# Editing a nanobody against a Halorubraceae histone acetyltransferase

The starting design was a 114-residue nanobody set against a histone acetyltransferase from Halorubraceae, possibly just one domain of it.

Target sequence: MTGGQAEQRPLADLHPSQLLVSAEKLRGVLDWLDADDPDPEPLPYLEPVEDVGLDPGTVDSGRVVLADGHTRALAAALSGAETVPVVRDPDRDDLSMDIYRACLGWCVEAGVRRPGDLVGRVVSDDRFRAEWVERCQALAGD

Starting nanobody: QVQLVESGGGLVQAGGSLRLSCAASGSIHTFDSAGWYRQAPGKQRELVAAIRGFIRTKYADSVKGRFTLSRDNAKNTVYLQMNSLKPEDTAVYYCNVRDIPPYWGQGTQVTVSS

Structure prediction before any mutation:
Amino acid sequence: MTGGQAEQRPLADLHPSQLLVSAEKLRGVLDWLDADDPDPEPLPYLEPVEDVGLDPGTVDSGRVVLADGHTRALAAALSGAETVPVVRDPDRDDLSMDIYRACLGWCVEAGVRRPGDLVGRVVSDDRFRAEWVERCQALAGD
Amino acid sequence: QVQLVESGGGLVQAGGSLRLSCAASGSIHTFDSAGWYRQAPGKQRELVAAIRGFIRTKYADSVKGRFTLSRDNAKNTVYLQMNSLKPEDTAVYYCNVRDIPPYWGQGTQVTVSS
Repeated sequence: MTGGQAEQRPLADLHPSQLLVSAEKLRGVLDWLDADDPDPEPLPYLEPVEDVGLDPGTVDSGRVVLADGHTRALAAALSGAETVPVVRDPDRDDLSMDIYRACLGWCVEAGVRRPGDLVGRVVSDDRFRAEWVERCQALAGD
Repeated sequence: QVQLVESGGGLVQAGGSLRLSCAASGSIHTFDSAGWYRQAPGKQRELVAAIRGFIRTKYADSVKGRFTLSRDNAKNTVYLQMNSLKPEDTAVYYCNVRDIPPYWGQGTQVTVSS
């Protein structure tokens, strides 16, 4: 049994499923990365992007859906990281892939295909709440 | 930079109810994972309930059906409604927000008398 399960992947292989990033959260993550002893948890990923039901020409095969940690992924891209530690999301069976498919579709439509593409999507915390958090909650139907 | 303020703990008789609140201070809102852990004397800290993403709440087996986690995004607050309390629920309850560790509250004591 492998207790860690973490592996290294090219950062660009992680396809975002979150379209916006809060500026306030990004500042906090960047400050944390500047600390003397950062110990980031691996980024959780889900199914290969080609398996979520988008048109085959829309996404590059070999990438995986980033489940969480989009702010950390952007911060890694801004810091010049080529690879990052990742882990298969341990709760993936409890997640709605229909919701992630919709979120991926929104990202693709906006030209957000890899973590570095989120640099143009940094917004105030108020806009992040109103334009992302509430949008996603409406999609899930409470 | 994220500060968490817990409230709502206290002493309650078995079978009673309490509602814990966790409000984030400052400008950071977390949506991805927020919840509650607890630690009884001499035991390890354990998950009680957490929201991950928008659609899933995970509960410890020992609290399923009795505790309900909810979130008010406009107030940046997470609530834990604790019903049918038992003496074994006695612990310090900690609010936790993931993504920028180690953001924990200072803890609020819940004591359930028999």

Residues are numbered sequentially along each chain, not by an antibody scheme. All structures and shifts in binding described here came from computation, not experiment.

The nanobody met the target with all three binding loops. In CDR1, His29 rested on target Asp125, while Asp32 sat near the like-charged target Asp68. In CDR2, Arg52, Arg56 and Lys58 formed salt bridges with an acidic patch around target Asp91, and Ile55 touched target Ile99. In CDR3, Arg98 and Asp99 paired with target Glu41 and Lys25, respectively, and Ile100 lay against target Val29. Each step edited the best design so far, called the baseline.

Step 1. Taken alone, H29M may well have tightened binding, according to the prediction. The CDR1 histidine had rested on target Asp125, whereas methionine lay against target Lys25, whose long hydrocarbon stem plausibly suited a flexible, nonpolar neighbour. Binder Arg98 also gained a salt bridge to target Asp68 and a backbone hydrogen bond to target Arg72. H29M joined the baseline.

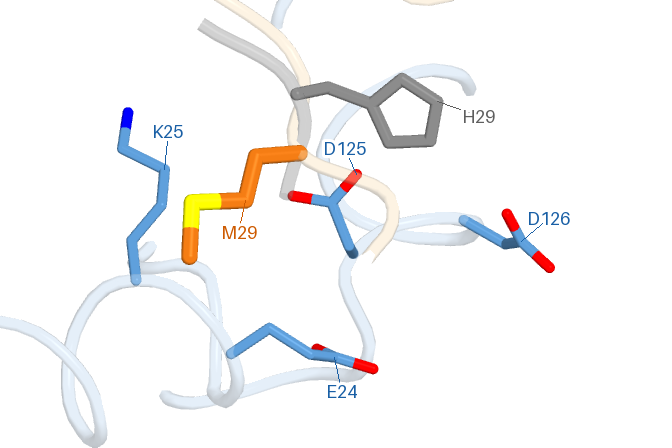
H29M, with the old side chain in gray, the new one in orange, and target Glu24, Lys25, Asp125 and Asp126 in blue. Here and below, any dashes link polar atoms that lie close in one sampled model; the text goes by what most predictions agree on, which may be fewer bonds.

Step 2. The computed result for R98V was weaker binding. In CDR3, the arginine had formed salt bridges with target Asp68 and Asp89, along with its backbone bond to target Arg72. Valine touched only target Met1. A short, neutral side chain probably served this acidic surface poorly, and the baseline kept Arg98.

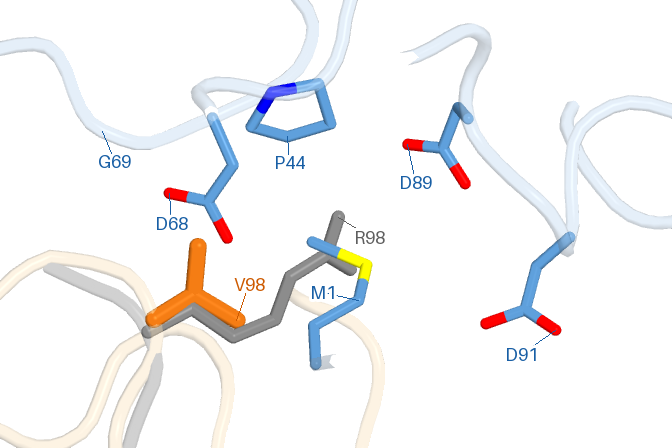
R98V, with target residues including Met1, Pro44, Asp68 and Asp89.

Step 3. In the model, F54L made the binder less sticky toward the target. The CDR2 phenylalanine had nestled against target Trp132 and Val133. The leucine variant could not be placed reliably, so its contacts offered no explanation, though losing the aromatic ring may have mattered. The edit was dropped.

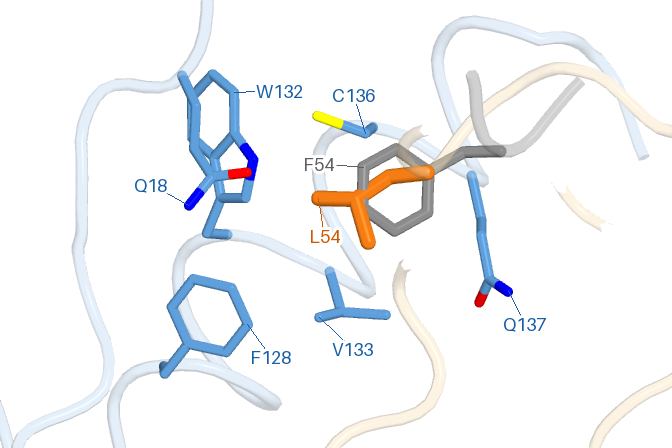
F54L, with target residues including Phe128, Trp132 and Val133.

Step 4. The binder bearing R56T and Y103F was predicted to stick better than the baseline. In CDR2, threonine gave up the arginine's salt bridge and hydrogen bond to target Asp94 and only grazed that residue. In CDR3, phenylalanine kept the tyrosine's contacts with target Glu41 and Arg72 and added target Trp32. Binder Asp32 also lost its close approach to target Asp68. Better aromatic packing may have helped, but neither edit was tested alone. Both entered the baseline.

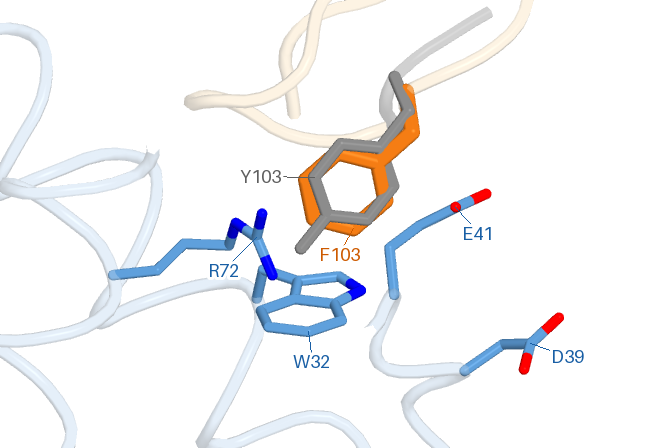
Y103F, with target Trp32, Asp39, Glu41 and Arg72.

Step 5. For predicted binding, I55F was roughly neutral. The CDR2 isoleucine had touched target Ile99, Cys136, Gln137 and Ala140. Phenylalanine kept the first and last of these and traded the others for target Ser96. The extra bulk seemed to rearrange the packing without improving it, so Ile55 stayed.

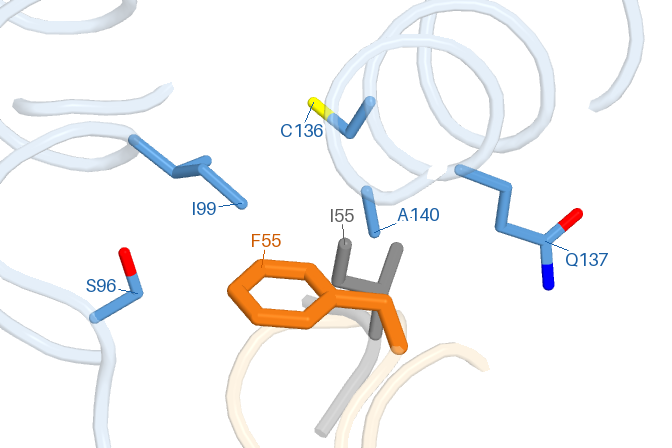
I55F, with target Ser96, Ile99, Cys136, Gln137 and Ala140.

Step 6. After G53L and P101V, the binder was expected to bind more loosely. Leucine at CDR2 position 53 made only glancing contacts, as glycine had. In CDR3, proline had covered target Gly28, Val29 and Trp32, while valine reached only the tryptophan. Thinner packing on that helix was one possible cause, though the two effects could not be separated. Neither edit was kept.

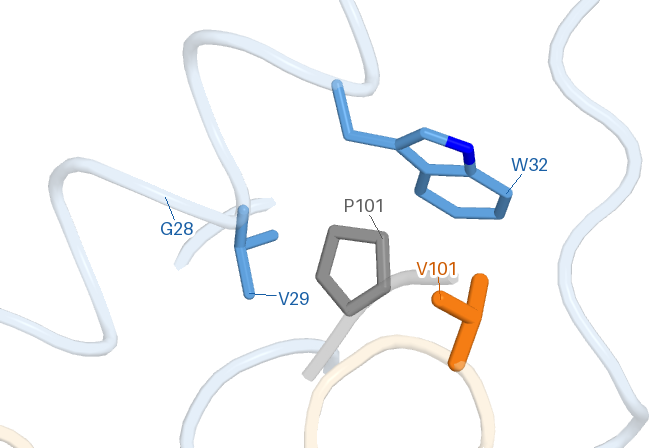
P101V, with target Gly28, Val29 and Trp32.

Step 7. On its own, K58E may well have weakened binding in the model. The CDR2 lysine had formed salt bridges with target Asp91 and Asp94. Glutamate lost both and placed a negative charge beside the latter, probably turning attraction into repulsion. The baseline retained Lys58.

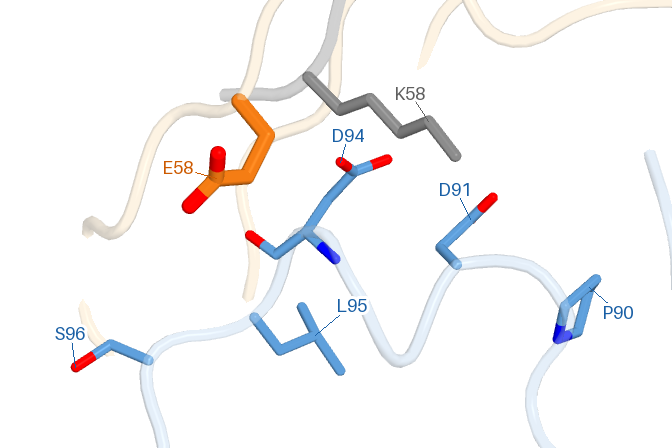
K58E, with target residues including Asp91 and Asp94.

Step 8. The calculation for T30Y with S33K gave weaker binding. In CDR1, Thr30 had hydrogen-bonded to target Lys25 and Asp125. Tyrosine lay against target Phe128, Arg129 and Val133 but made none of those bonds. The new lysine only brushed target Asp68 and Asp91, adding little to the serine's faint contact, and the binder shifted its pose. The lost bonds were a plausible cost, although either edit could have contributed. Both were discarded.

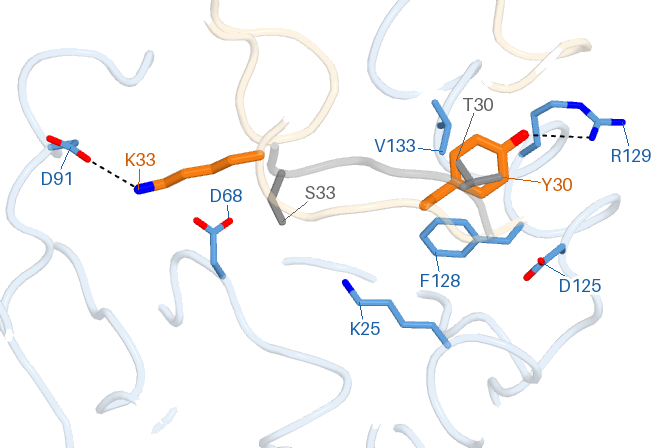
T30Y and S33K, with target residues including Lys25, Asp68, Asp125 and Phe128.

Step 9. As modelled, F54Y left the binder about as sticky as the baseline. Phenylalanine had sat among target Ser17, Gln18, Tyr100, Cys103, Trp132 and Cys136. Tyrosine packed less widely but hydrogen-bonded to target Gln18 and Trp132. Set beside the leucine result, this suggested that the ring mattered and the hydroxyl was optional. Phe54 remained.

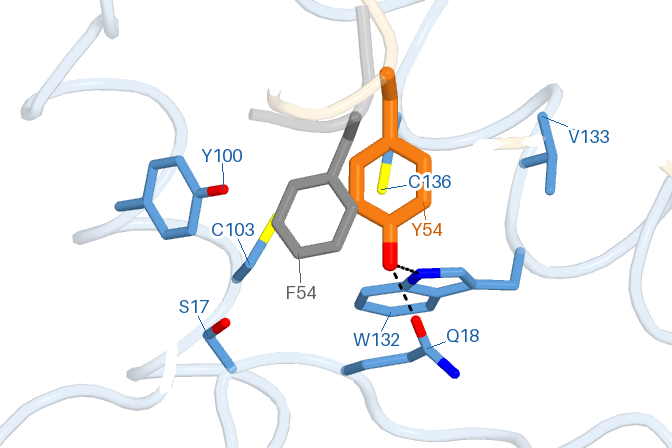
F54Y, with target residues including Gln18, Trp132, Val133 and Cys136.

Step 10. The binder carrying T30R was predicted to stick far worse than the baseline. Arginine lost the threonine's hydrogen bonds and brought a positive charge close to target Arg129. The pose moved, and binder Met29 came away from target Glu24 and Lys25. Repulsion on top of a lost polar anchor could explain the large drop. Thr30 was retained.

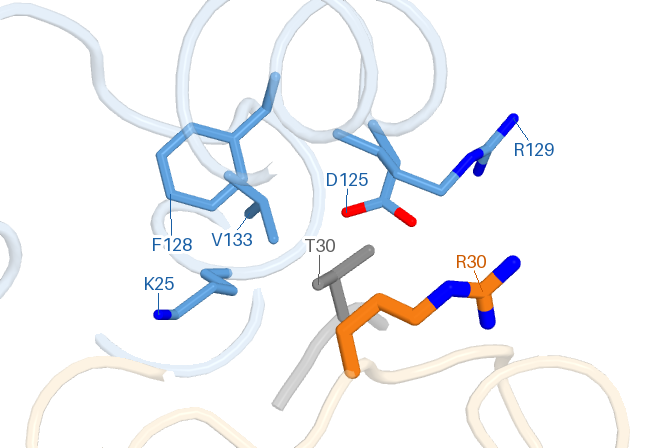
T30R, with target residues including Lys25, Asp125 and Arg129.

Step 11. Together, S33F and I55V were detrimental to computed binding. Phenylalanine at position 33 hardly reached target Asp68, much like serine. Valine at position 55 held on to target Gln137 and Ala140 but lost target Ile99 and Cys136. Binder Asp32 also moved back near target Asp68. The contacts did not reveal which edit was responsible, and neither was kept.

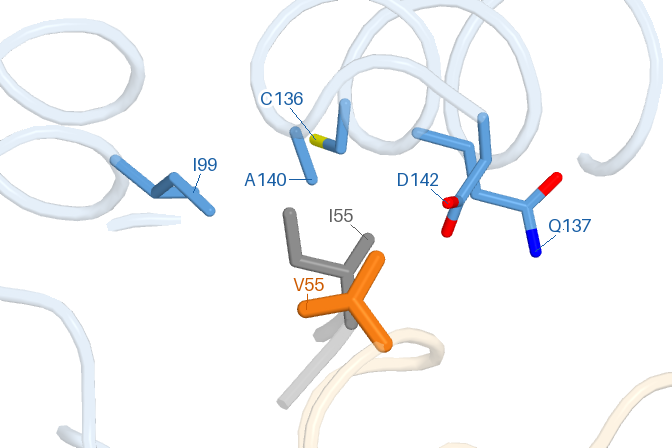
I55V, with target residues including Ile99, Cys136, Gln137 and Ala140.

Step 12. After F103V, the modelled binder likely held on more loosely. The phenylalanine had lain against target Trp32, Glu41 and Arg72, whereas valine found no lasting contact and the pose changed. Valine was probably too short to span this surface, so Phe103 stayed.

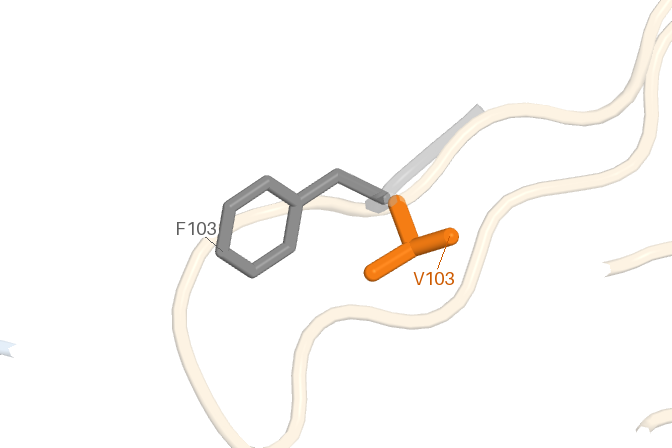
F103V, with the old binder laid onto the new pose and no target residue close enough to draw.

Step 13. Taken as a pair, G53A and D99G may well have loosened predicted binding. Alanine at position 53 merely skimmed target Tyr100. In CDR3, Asp99 had hydrogen-bonded to the backbone of target His70, Thr71 and Arg72 and to the threonine's side chain. Glycine made no stable contact, and the binder repositioned. Losing that network seemed a likely cost, though D99G was not tested alone. The baseline was unchanged.

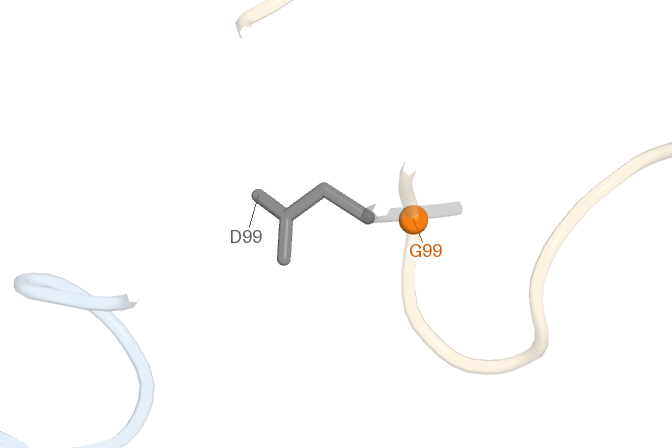
D99G, with the old binder overlaid on the new pose and no target residue within drawing range.

Step 14. Computation for D99T with P101M pointed to weaker binding. Neither new CDR3 residue held a steady contact, so the aspartate's hydrogen bonds and the proline's packing on target Gly28, Val29 and Trp32 were all lost as the pose shifted. Either loss might have loosened the loop's hold. Both edits were set aside.

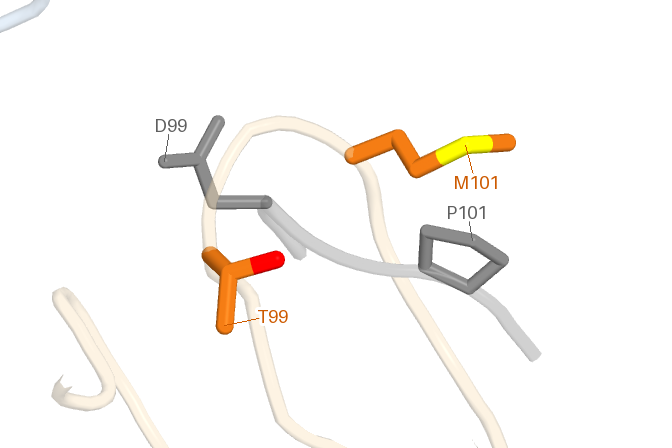
D99T and P101M, with the old binder superimposed on the new pose and no target residue near enough to show.

Step 15. In the prediction, I55D made the binder neither clearly more nor less sticky. Aspartate kept only target Ala140 from the isoleucine's contacts. With both a large ring and a small acid tolerated here, the packing at position 55 apparently contributed little. The edit was not carried forward.

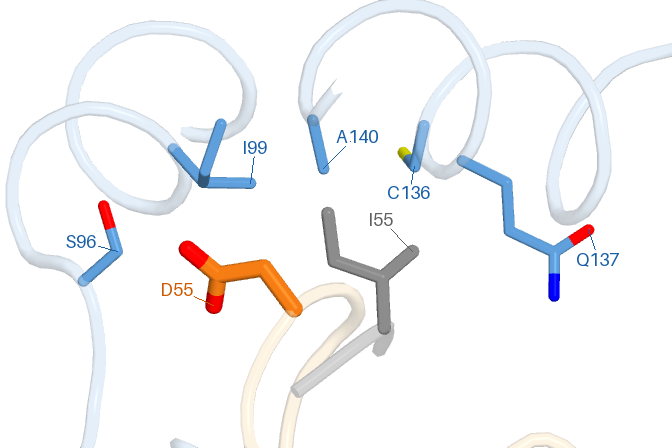
I55D, with target Ser96, Ile99, Cys136, Gln137 and Ala140.

Step 16. The binder with D32Y and P101W was computed to stick worse than the baseline. In CDR1, Asp32 had formed a salt bridge with target Lys25 and touched target Phe128. Tyrosine instead leaned on target Asp68 and hydrogen-bonded to target Tyr100 and the backbone of target Ala67. Tryptophan kept the proline's partners, but the pose shifted and binder Arg52 swapped its salt bridge from target Asp91 to Asp89. Added bulk at either site may have disturbed the fit. Neither edit was retained.

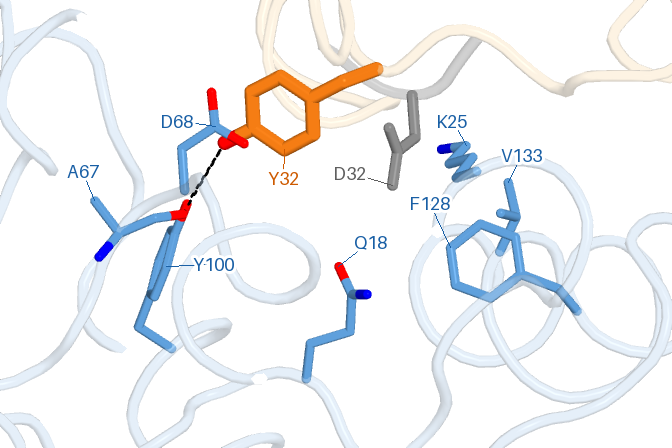
D32Y, with target residues including Lys25, Ala67, Asp68 and Tyr100.

Step 17. For modelled binding, D32F was detrimental. Phenylalanine settled against target Phe128, Trp132 and Val133, but the salt bridge to target Lys25 disappeared, and binder Thr30 lost its hydrogen bonds to target Asp125. The new nonpolar contacts apparently did not repay those losses, and the edit was dropped.

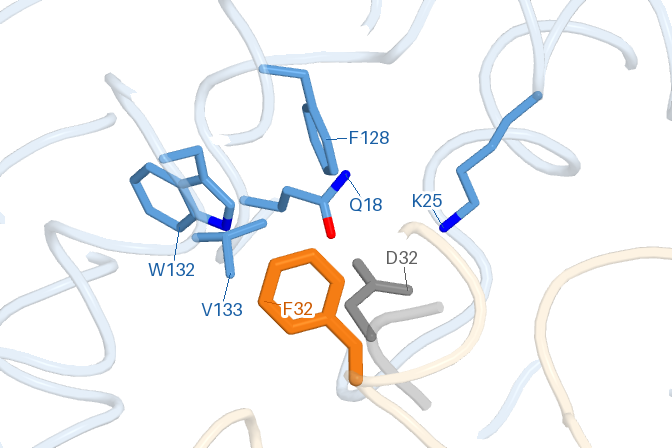
D32F, with target residues including Lys25, Phe128, Trp132 and Val133.

Step 18. After D32H, the binder was expected to bind more tightly. Histidine also gave up the salt bridge to target Lys25, but it hydrogen-bonded to target Asp68, Tyr100 and the backbone of Ala67. Elsewhere, binder Gln1 gained contact with target Asp31 and Trp32, and binder Ser27 with target Glu24. A compact polar ring may have suited this spot because it could bond to target Asp68, which neither tyrosine nor phenylalanine had done. D32H joined the baseline.

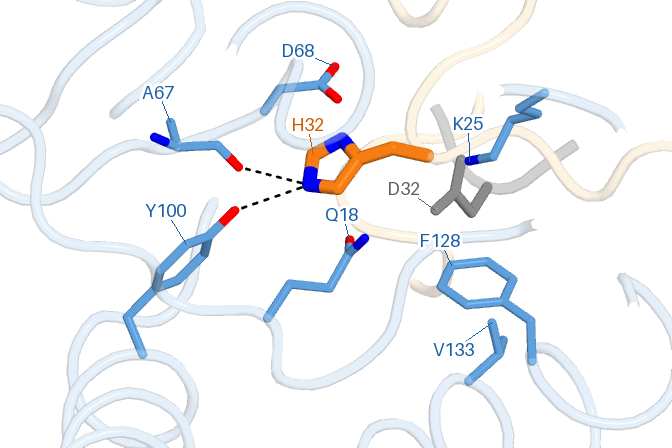
D32H, with target residues including Lys25, Ala67, Asp68 and Tyr100.

The best design overall carried H29M, D32H, R56T and Y103F. Its predicted binding was far better than that of the starting nanobody, with moderate confidence in the modelled interface.

Final nanobody: QVQLVESGGGLVQAGGSLRLSCAASGSIMTFHSAGWYRQAPGKQRELVAAIRGFITTKYADSVKGRFTLSRDNAKNTVYLQMNSLKPEDTAVYYCNVRDIPPFWGQGTQVTVSS

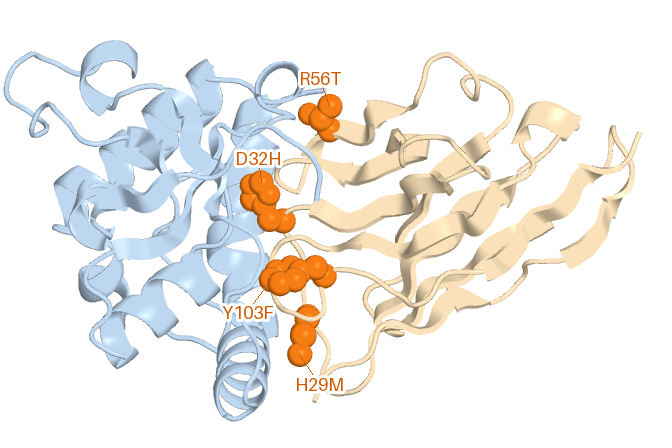
The final complex, with the target in pale blue, the binder in pale orange and the side chains that differ from the start as orange spheres.

Against this target, the predictions favored positive charge facing the acidic loops, with binder Arg52, Lys58 and Arg98 covering target Asp68, Asp89, Asp91 and Asp94 between them. They also favored compact hydrogen-bonding residues: threonine at binder position 30, histidine at 32 and, judging only from paired edits, aspartate at 99. For packing, they preferred methionine at 29 and aromatic rings at 54 and 103. Proline at 101 looked worth keeping, again on paired evidence, while position 55 was permissive and position 56 did not need its arginine.

The changes to avoid, by the same predictions, were placing like charges together at binder positions 30 and 58, removing the charge at 98, replacing the rings at 54 and 103 with smaller aliphatic side chains, and trading the hydrogen bonds of CDR1 for nonpolar bulk.